Replacements in a nanobody directed at a UPF0235 protein

An arginine on a loop of the target stands out at this site, a positive side chain flanked in the sequence by glutamates. The target is the UPF0235 protein EA377_13595 from Phycisphaerae, possibly one domain of it, and the binder is a nanobody. Everything said here about structures and binding comes from computed predictions, not measurements.

Target sequence: MQRQFSMRHRPGICLNREAGASWPYTEPMRIEADGEDVLLWIKAVPGASRDQVAGTVGARLKVRTSAPPEGGKANKAICNVIAAALGRKPREVSIESGATNPEKIIRIARATVDDVHQRLAEVGA

Starting nanobody: QVQLQESGGGLVQAGGSLRLSCAASGSVISLGDVTWYRQAPGKQREWVATMSSSGNKLYASSVEGRFTLSRDNAKNTVYLQMNSLKPEDTAVYYCNLWLGGKNYWGQGTQVTVSS

The predicted pose of the binder on its target:
């Protein structure tokens, strides 16, 4: 079951755009339990016409934003988009770390890794 | 096979400092994300800080401003400088490398902060 629904490929293989060689499979998205919550590693990618969950970059959920990810303006939009993707209220999703950084860690309150993973797979992440 | 070794733990008075090291076998420390976790007795393991492969540094709110990550690629090592330590920082600290979809773990190093 560990690789079956969102990871068509074996763990331990990643696609690195700088490496010049492709691994045979996509690296699994990093989603980890932290107490009763879940931490989700993301990469905010600027330049979109609207905010959206848009697949992955390496092990990170890619979240497209219309605002620069370093300036903090994108943070509320990112949390709202992720909450919507998970079927959760915006207040249940927060920036754990990286408020001024395109690489962010998102906290999802009172969640399980399996549920978050399944919900993100359902929306095409 | 990647192996990680933590060092630098010990007993320290509240308000004191320690520097933890996470050394990897081989030249891989900058190729993945290096994460410090900690686990106190009877508690679930918690995330502390992450040094991304690109060098970005992310901290749990409980340690931000007190803990600092750095990386020495020549020594294949990530450091966690822990300042202003509190009794609630007492835990076994684990280094993790996420690389190629796999977690590589060190053995842990004990940090004990006495009041």
């Amino acid at each position: 079951m560990q690789r079956q629904f969102s990871m068509r490929h074996r763990p331990g293989i990643c696609l690195n755009r700088e490496a010049g060689a492709s691994w045979p499979y996509t690296e699994p998205m990093r989603i980890e339990a932290d107490g009763e919550d879940v931490l989700l590693w993301i990469k905010a990618v600027p330049g979109a016409s609207r905010d959206q969950v848009a697949g992955t970059v390496g092990a990170r959920l890619k979240v497209r934003t219309s605002a620069p990810p370093e300036g903090g303006k994108a943070n509320k939009a990112i949390c709202n988009v992720i909450a919507a993707a998970l079927g959760r209220k915006p207040r249940e999703v927060s920036i754990e770390s990286g408020a001024t950084n395109p690489e962010k860690i998102i906290r999802i309150a009172r969640a399980t890794v399996d549920d978050v993973h399944q919900r993100l797979a359902e929306v095409g992440a | 096979q990647v192996q990680l070794q933590e060092s630098g733990g010990g007993l320290v008075q509240a308000g004191g400092s320690l520097r933890l090291s996470c050394a990897a076998s081989g030249s891989v420390i900058s190729l993945g994300d290096v994460t410090w976790y900690r686990q106190a007795p009877g508690k679930q393991r918690e995330w502390v800080a992450t040094m991304s492969s690109s060098g970005n540094k992310l901290y749990a709110s409980s340690v931000e401003g007190r803990f600092t990550l750095s990386r020495d690629n020549a020594k294949n090592t990530v450091y966690l400088q822990m300042n202003s330590l509190k009794p609630e920082d007492t835990a076994v600290y684990y280094c993790n490398l996420w690389l190629g979809g796999k977690n590589y773990w060190g053995q842990g190093t004990q940090v004990t902060v006495s009041s």

Numbering runs sequentially along each chain and follows no antibody scheme. The arginine, target Arg30, initially forms hydrogen bonds with binder Thr35, Tyr37 and Asn96. The binder's CDR2 lies against target Ser97, Asn101, Glu103 and Ile105, while framework Trp47 packs against a strand surface that includes target Leu39. Each candidate is made from, and compared with, the best design so far, called the reference. All replacements are in the binder.

(1) Asn56 to Leu together with Leu58 to Ser, both in CDR2, is predicted to diminish binding greatly. In the reference, Asn56 hydrogen-bonds to target Asn101 and Glu103, and Leu58 rests on target Ser97 and Ile105. The candidate has no reliable pose. Exchanging polar and nonpolar character plausibly mismatches both surfaces, although the two effects cannot be separated.

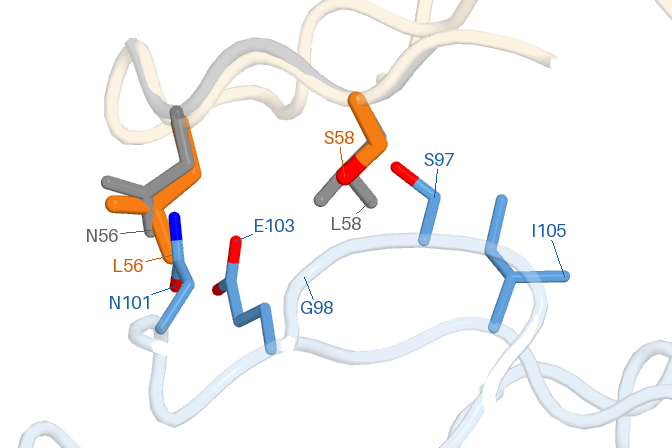
Asn56 to Leu and Leu58 to Ser overlaid on the reference pose, with old side chains gray, new ones orange and target residues, including Ser97, Asn101, Glu103 and Ile105, blue. These views use one predicted model apiece and draw its polar contacts as dashes; only those that persist from model to model count as bonds in the text.

(2) Leu58 to Pro, on its own, underperforms severely in silico. The leucine covers target Ser97 and Ile105, whereas the proline variant cannot be placed with confidence. Proline, like serine, lacks leucine's nonpolar reach, and it may also distort the local backbone.

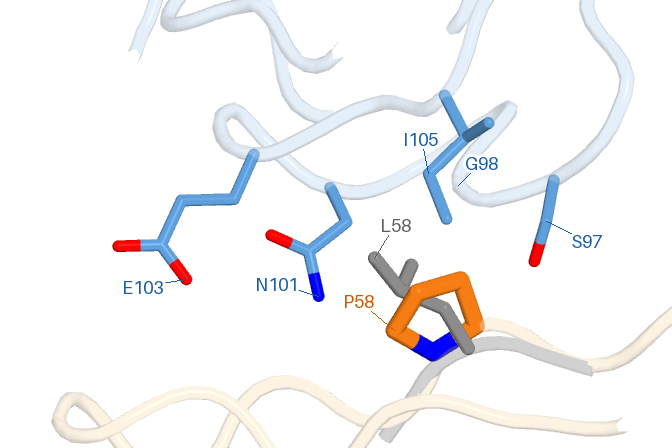
Leu58 to Pro overlaid on the reference pose near target Ser97 and Ile105.

(3) With Ser52 to Trp in CDR2, the candidate falls far behind the reference in silico. The serine hydroxyl hydrogen-bonds to target Glu103, and no dependable pose emerges once it is replaced. An indole is probably too bulky for this close polar contact.

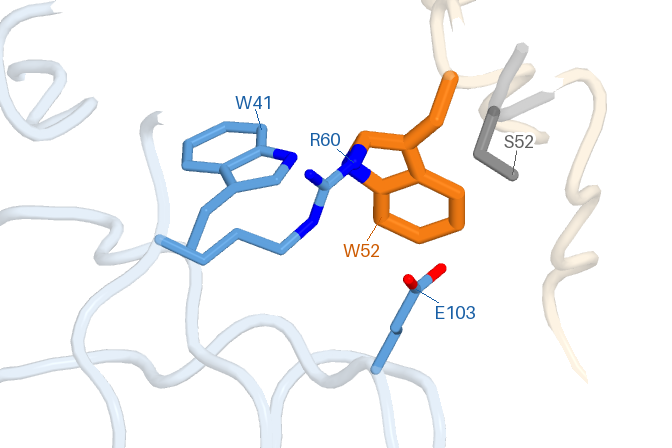
Ser52 to Trp with target Trp41, Arg60 and Glu103.

(4) Ser54 to Asp, also in CDR2, is predicted to diminish binding sharply. Ser54 is another hydrogen-bond donor to target Glu103, and the candidate's placement is uncertain. A likely explanation is that aspartate removes the donor and brings one negative charge up to another.

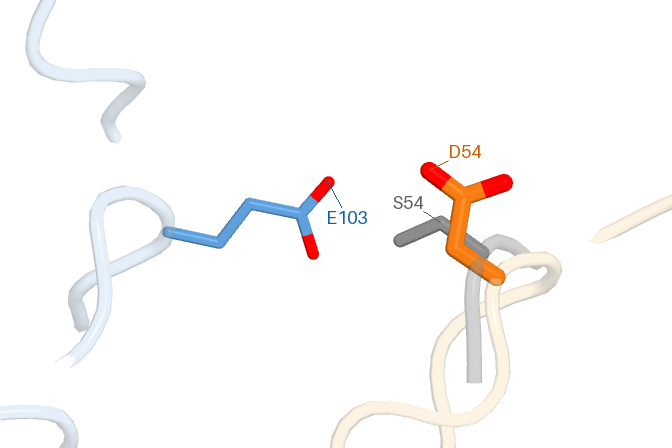
Ser54 to Asp beside target Glu103.

(5) Asp33 to Glu, in CDR1, underperforms in silico. The aspartate forms a salt bridge with target Arg60, while the glutamate variant yields no trustworthy pose. Since the charge is unchanged, the extra methylene group appears to be the difficulty.

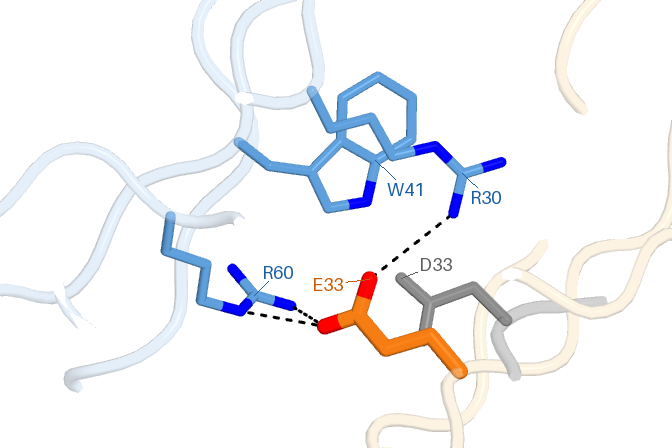
Asp33 to Glu with target Arg30, Trp41 and Arg60.

(6) Combining Thr50 to Phe with Tyr59 to Asn in CDR2 is predicted to diminish binding by a wide margin. Thr50 only grazes target Trp41 and Ile105, and Tyr59 makes a backbone hydrogen bond to target Ser97. The modelled complex becomes unreliable. Phenylalanine may crowd the interface, but neither replacement is tested alone.

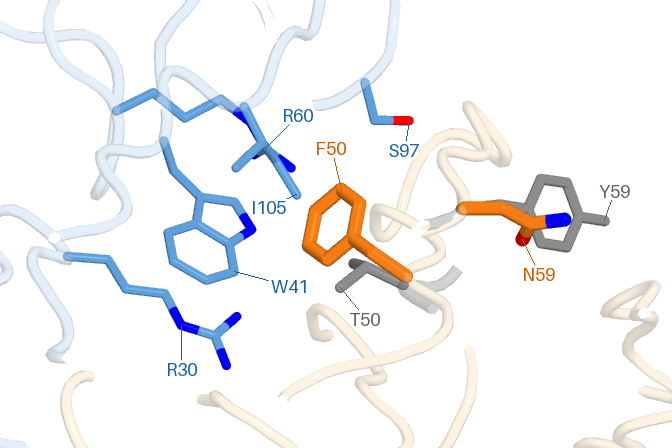
Thr50 to Phe and Tyr59 to Asn overlaid on the reference pose near target Trp41, Ser97 and Ile105.

(7) Asp33 to Trp underperforms heavily in silico. Tryptophan cannot reproduce the salt bridge to target Arg60, and no convincing pose is found. Together with the glutamate result, this suggests that both charge and size matter here.

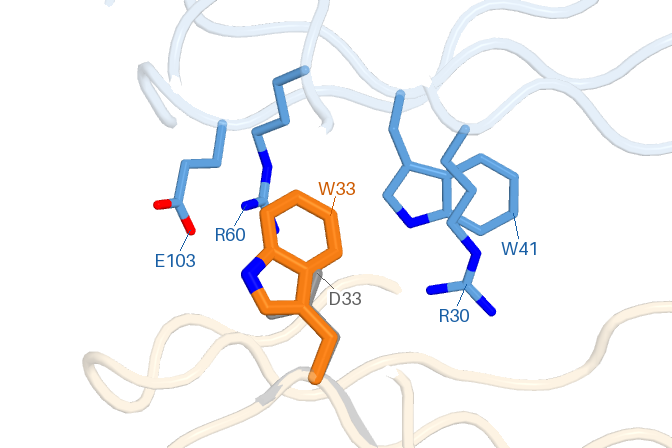
Asp33 to Trp overlaid on the reference pose near target Arg30, Trp41 and Arg60.

(8) Tyr59 to Gln is predicted to boost binding greatly, and the candidate becomes the reference. Glutamine keeps the backbone hydrogen bond to target Ser97, so the local contacts do not explain the gain. Elsewhere, binder Asp33 adds a salt bridge to target Arg30 alongside the one to Arg60, which may reflect a better-seated interface.

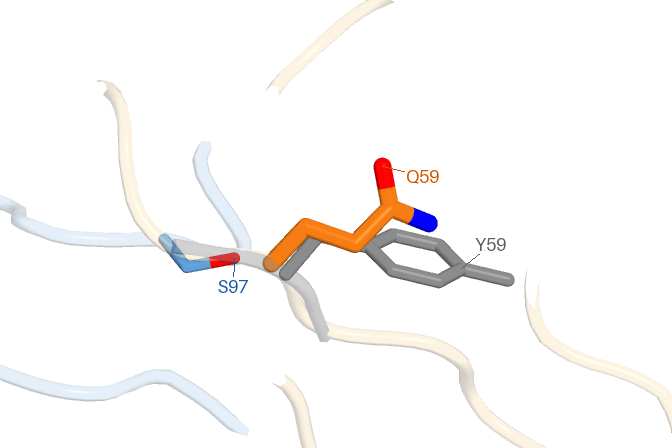
Tyr59 to Gln beside target Ser97.

(9) Trp98 to Gln, in CDR3, underperforms the new reference in silico. Tryptophan lies against target Arg30 and Ala59; glutamine retains only Ala59, and the binder adopts a different pose. A broad aromatic face suits the side of an arginine, and its loss may loosen the arrangement.

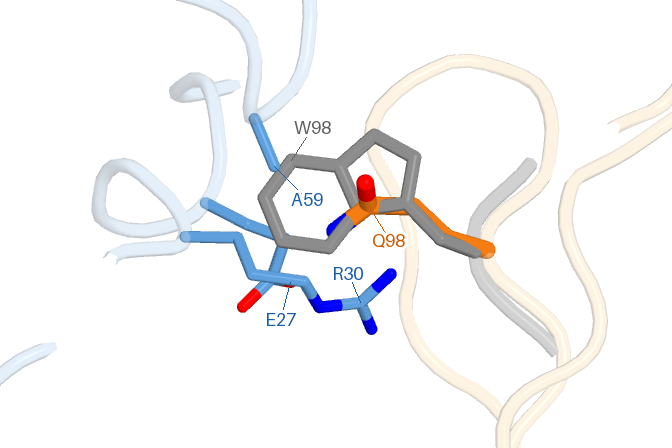
Trp98 to Gln, with the reference binder overlaid on the new pose, near target Glu27, Arg30 and Ala59.

(10) Leu99 to Ala, the next position in CDR3, is predicted to diminish binding. Neither side chain touches the target consistently, yet the pose changes. Direct contacts offer no explanation, though leucine might support the shape of the loop.

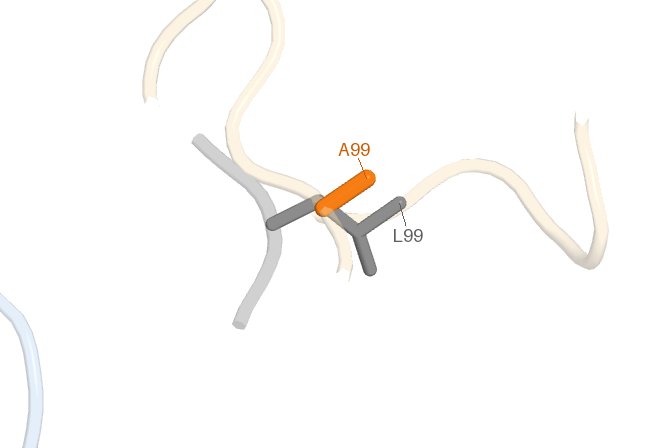
Leu99 to Ala, with the reference binder overlaid on the new pose and no target residue close enough to draw.

(11) Asp33 to Glu, now in the Gln59 background, underperforms markedly in silico. Aspartate bridges target Arg30 and Arg60, whereas glutamate keeps only Arg60 and approaches the like charge of target Glu103. The pose shifts, and backbone hydrogen bonds from binder Trp47 to target Asp34 and from binder Gly101 to target Glu27 disappear. The longer side chain seems to fit this charged cluster poorly.

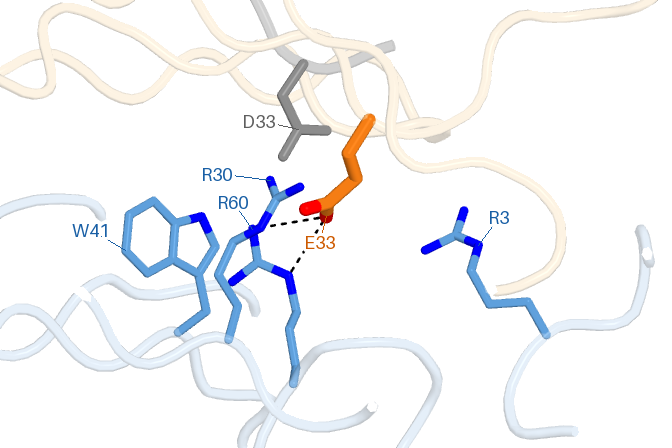
Asp33 to Glu with target Arg3, Arg30, Trp41 and Arg60.

(12) A candidate carrying Thr35 to Ser in CDR1 and Gly100 to Val in CDR3 outperforms the reference in silico and takes its place. Serine preserves threonine's hydrogen bond to target Arg30. Glycine brushes target Glu27, and valine lightly touches Tyr25 as well. Binder Asn96 also regains its hydrogen bond to target Arg30. Either replacement, or both, could be responsible.

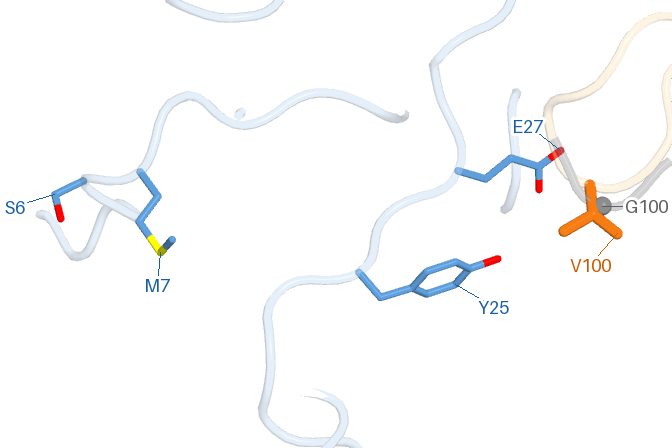
Gly100 to Val with target Ser6, Met7, Tyr25 and Glu27.

(13) Ser35 to Glu is predicted to diminish binding steeply. The hydrogen bond to target Arg30 gives way to a different pose, in which glutamate packs against target Val45 and forms salt bridges with Lys62 and Arg64. Although an acid might seem a natural partner for Arg30, the original position probably has room only for a small side chain.

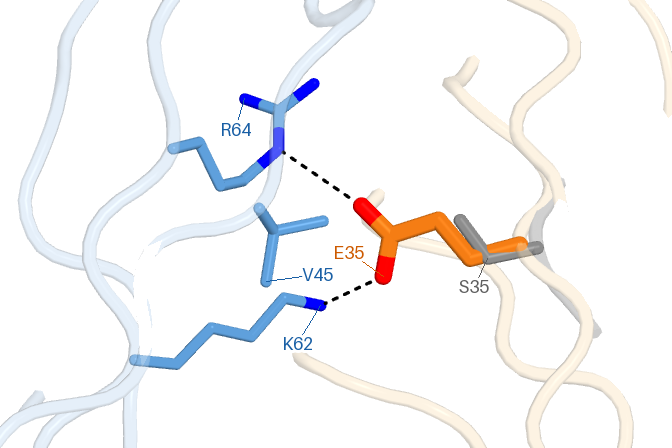
Ser35 to Glu, with the reference binder overlaid on the new pose, near target Val45, Lys62 and Arg64.

(14) Asp33 to Glu paired with Trp98 to Tyr greatly underperforms in silico. This time glutamate keeps the salt bridges to both target Arg30 and Arg60. Tyrosine still rests on target Arg30 and Ala59, but lacks the hydrogen bond that tryptophan makes to target Glu27 in this reference. Retaining the salt bridges is evidently not enough.

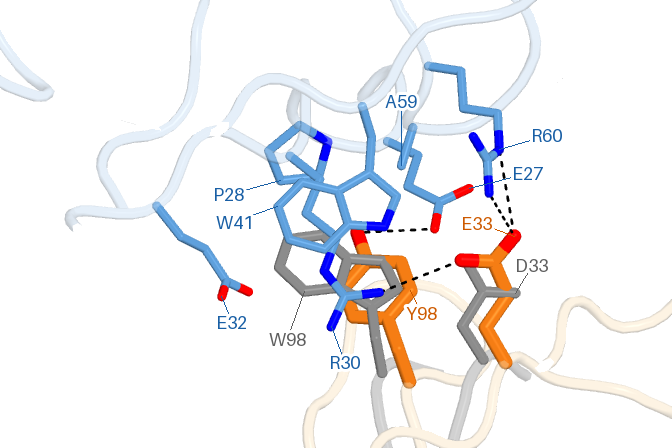
Asp33 to Glu and Trp98 to Tyr with target Glu27, Arg30, Ala59 and Arg60.

(15) Alone, Trp98 to Tyr is predicted to diminish binding. Packing against target Arg30 and Ala59 persists, but the hydrogen bond to target Glu27 is exchanged for one to the backbone of Pro28. Binder Asn56 gains packing on target Glu103 without making up the deficit. The loss is smaller than in candidate 14, implying that Glu33 adds a cost of its own there.

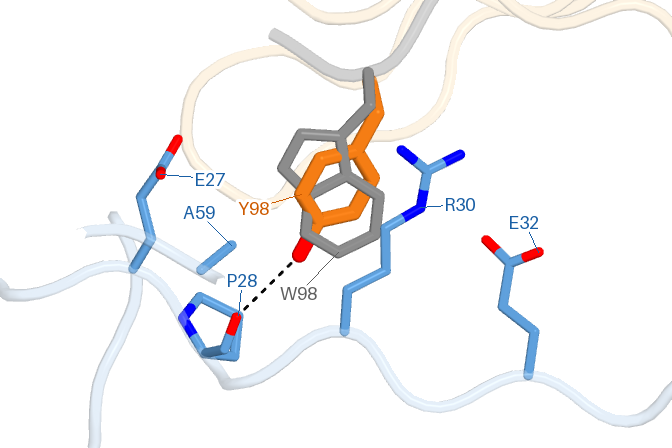
Trp98 to Tyr with target Glu27, Pro28, Arg30 and Ala59.

(16) Ser35 to Tyr underperforms by a large margin in silico. Serine hydrogen-bonds to target Arg30, while the tyrosine variant has no well-defined pose. Both carry a hydroxyl, so size is the likelier cause, as with glutamate.

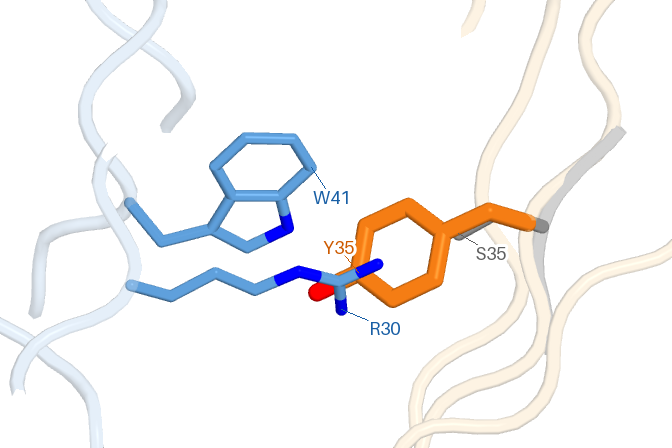
Ser35 to Tyr overlaid on the reference pose near target Arg30 and Trp41.

(17) Asn103 to Arg, in CDR3, is predicted to boost binding and is carried forward. Asparagine scarcely reaches target Arg30 and Glu32, whereas arginine packs against Glu32 and forms a salt bridge with it. This pairing apparently outweighs both the nearby positive charge of target Arg30 and the loss of binder Asn96's hydrogen bond to that residue.

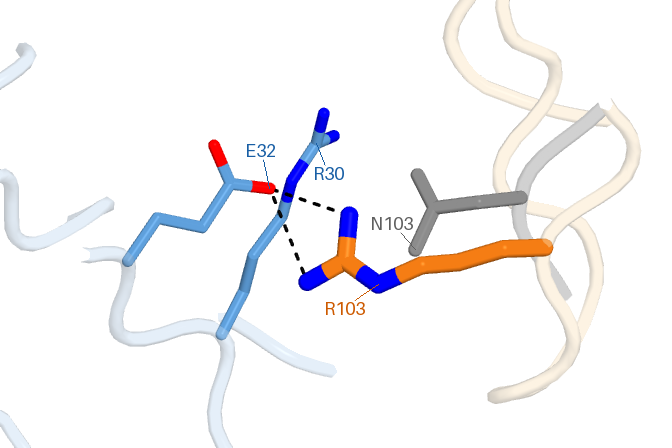
Asn103 to Arg with target Arg30 and Glu32.

(18) Trp98 to Tyr, in the Arg103 background, underperforms in silico. Tyrosine holds on to target Arg30 and Ala59 but gives up the hydrogen bond to Glu27 and the packing on Pro28. As with glutamine, a smaller side chain seems unable to cover the same stretch of the target.

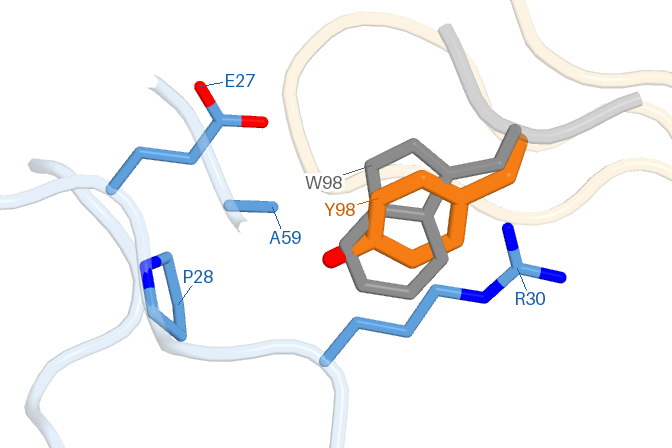
Trp98 to Tyr with target Glu27, Pro28, Arg30 and Ala59.

The best design overall is candidate 17, which carries Thr35 to Ser, Tyr59 to Gln, Gly100 to Val and Asn103 to Arg. It far outperforms the starting nanobody in silico, and its interface is predicted with confidence.

Final nanobody: QVQLQESGGGLVQAGGSLRLSCAASGSVISLGDVSWYRQAPGKQREWVATMSSSGNKLQASSVEGRFTLSRDNAKNTVYLQMNSLKPEDTAVYYCNLWLVGKRYWGQGTQVTVSS

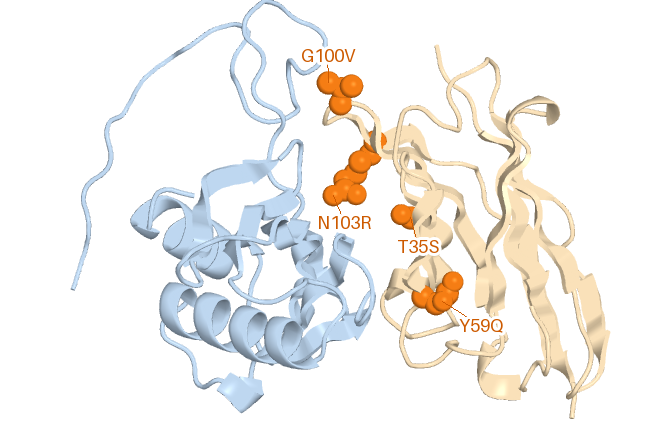
The whole final complex, with the target pale blue, the binder pale orange and side chains that differ from the start shown as orange spheres.

The predictions favor a binder that surrounds target Arg30 with closely fitted partners. These are a short acid at binder position 33, which also reaches target Arg60, a small hydroxyl side chain at 35, and tryptophan at 98, spanning target Glu27, Pro28, Arg30 and Ala59. Binder Tyr37, never varied, hydrogen-bonds to target Arg30 and Glu32, and arginine at binder position 103 supplies Glu32 with a complementary charge. In the final model, binder Val100 also packs against target Tyr25 and makes a backbone hydrogen bond to it.

Across the rest of the site, the models favor small, neutral hydrogen-bond donors facing target Glu103, as provided by binder Ser52, Ser54 and Asn56. They retain nonpolar cover for target Ile105 from binder Leu58 and the unvaried Trp47. Glutamine at binder position 59 and leucine at 99 are preferred for reasons their own contacts do not reveal. The changes to avoid, on this computed evidence, are larger side chains at binder positions 33, 35 and 52, negative charge beside target Glu103, proline at binder position 58, and smaller substitutes for binder Trp98.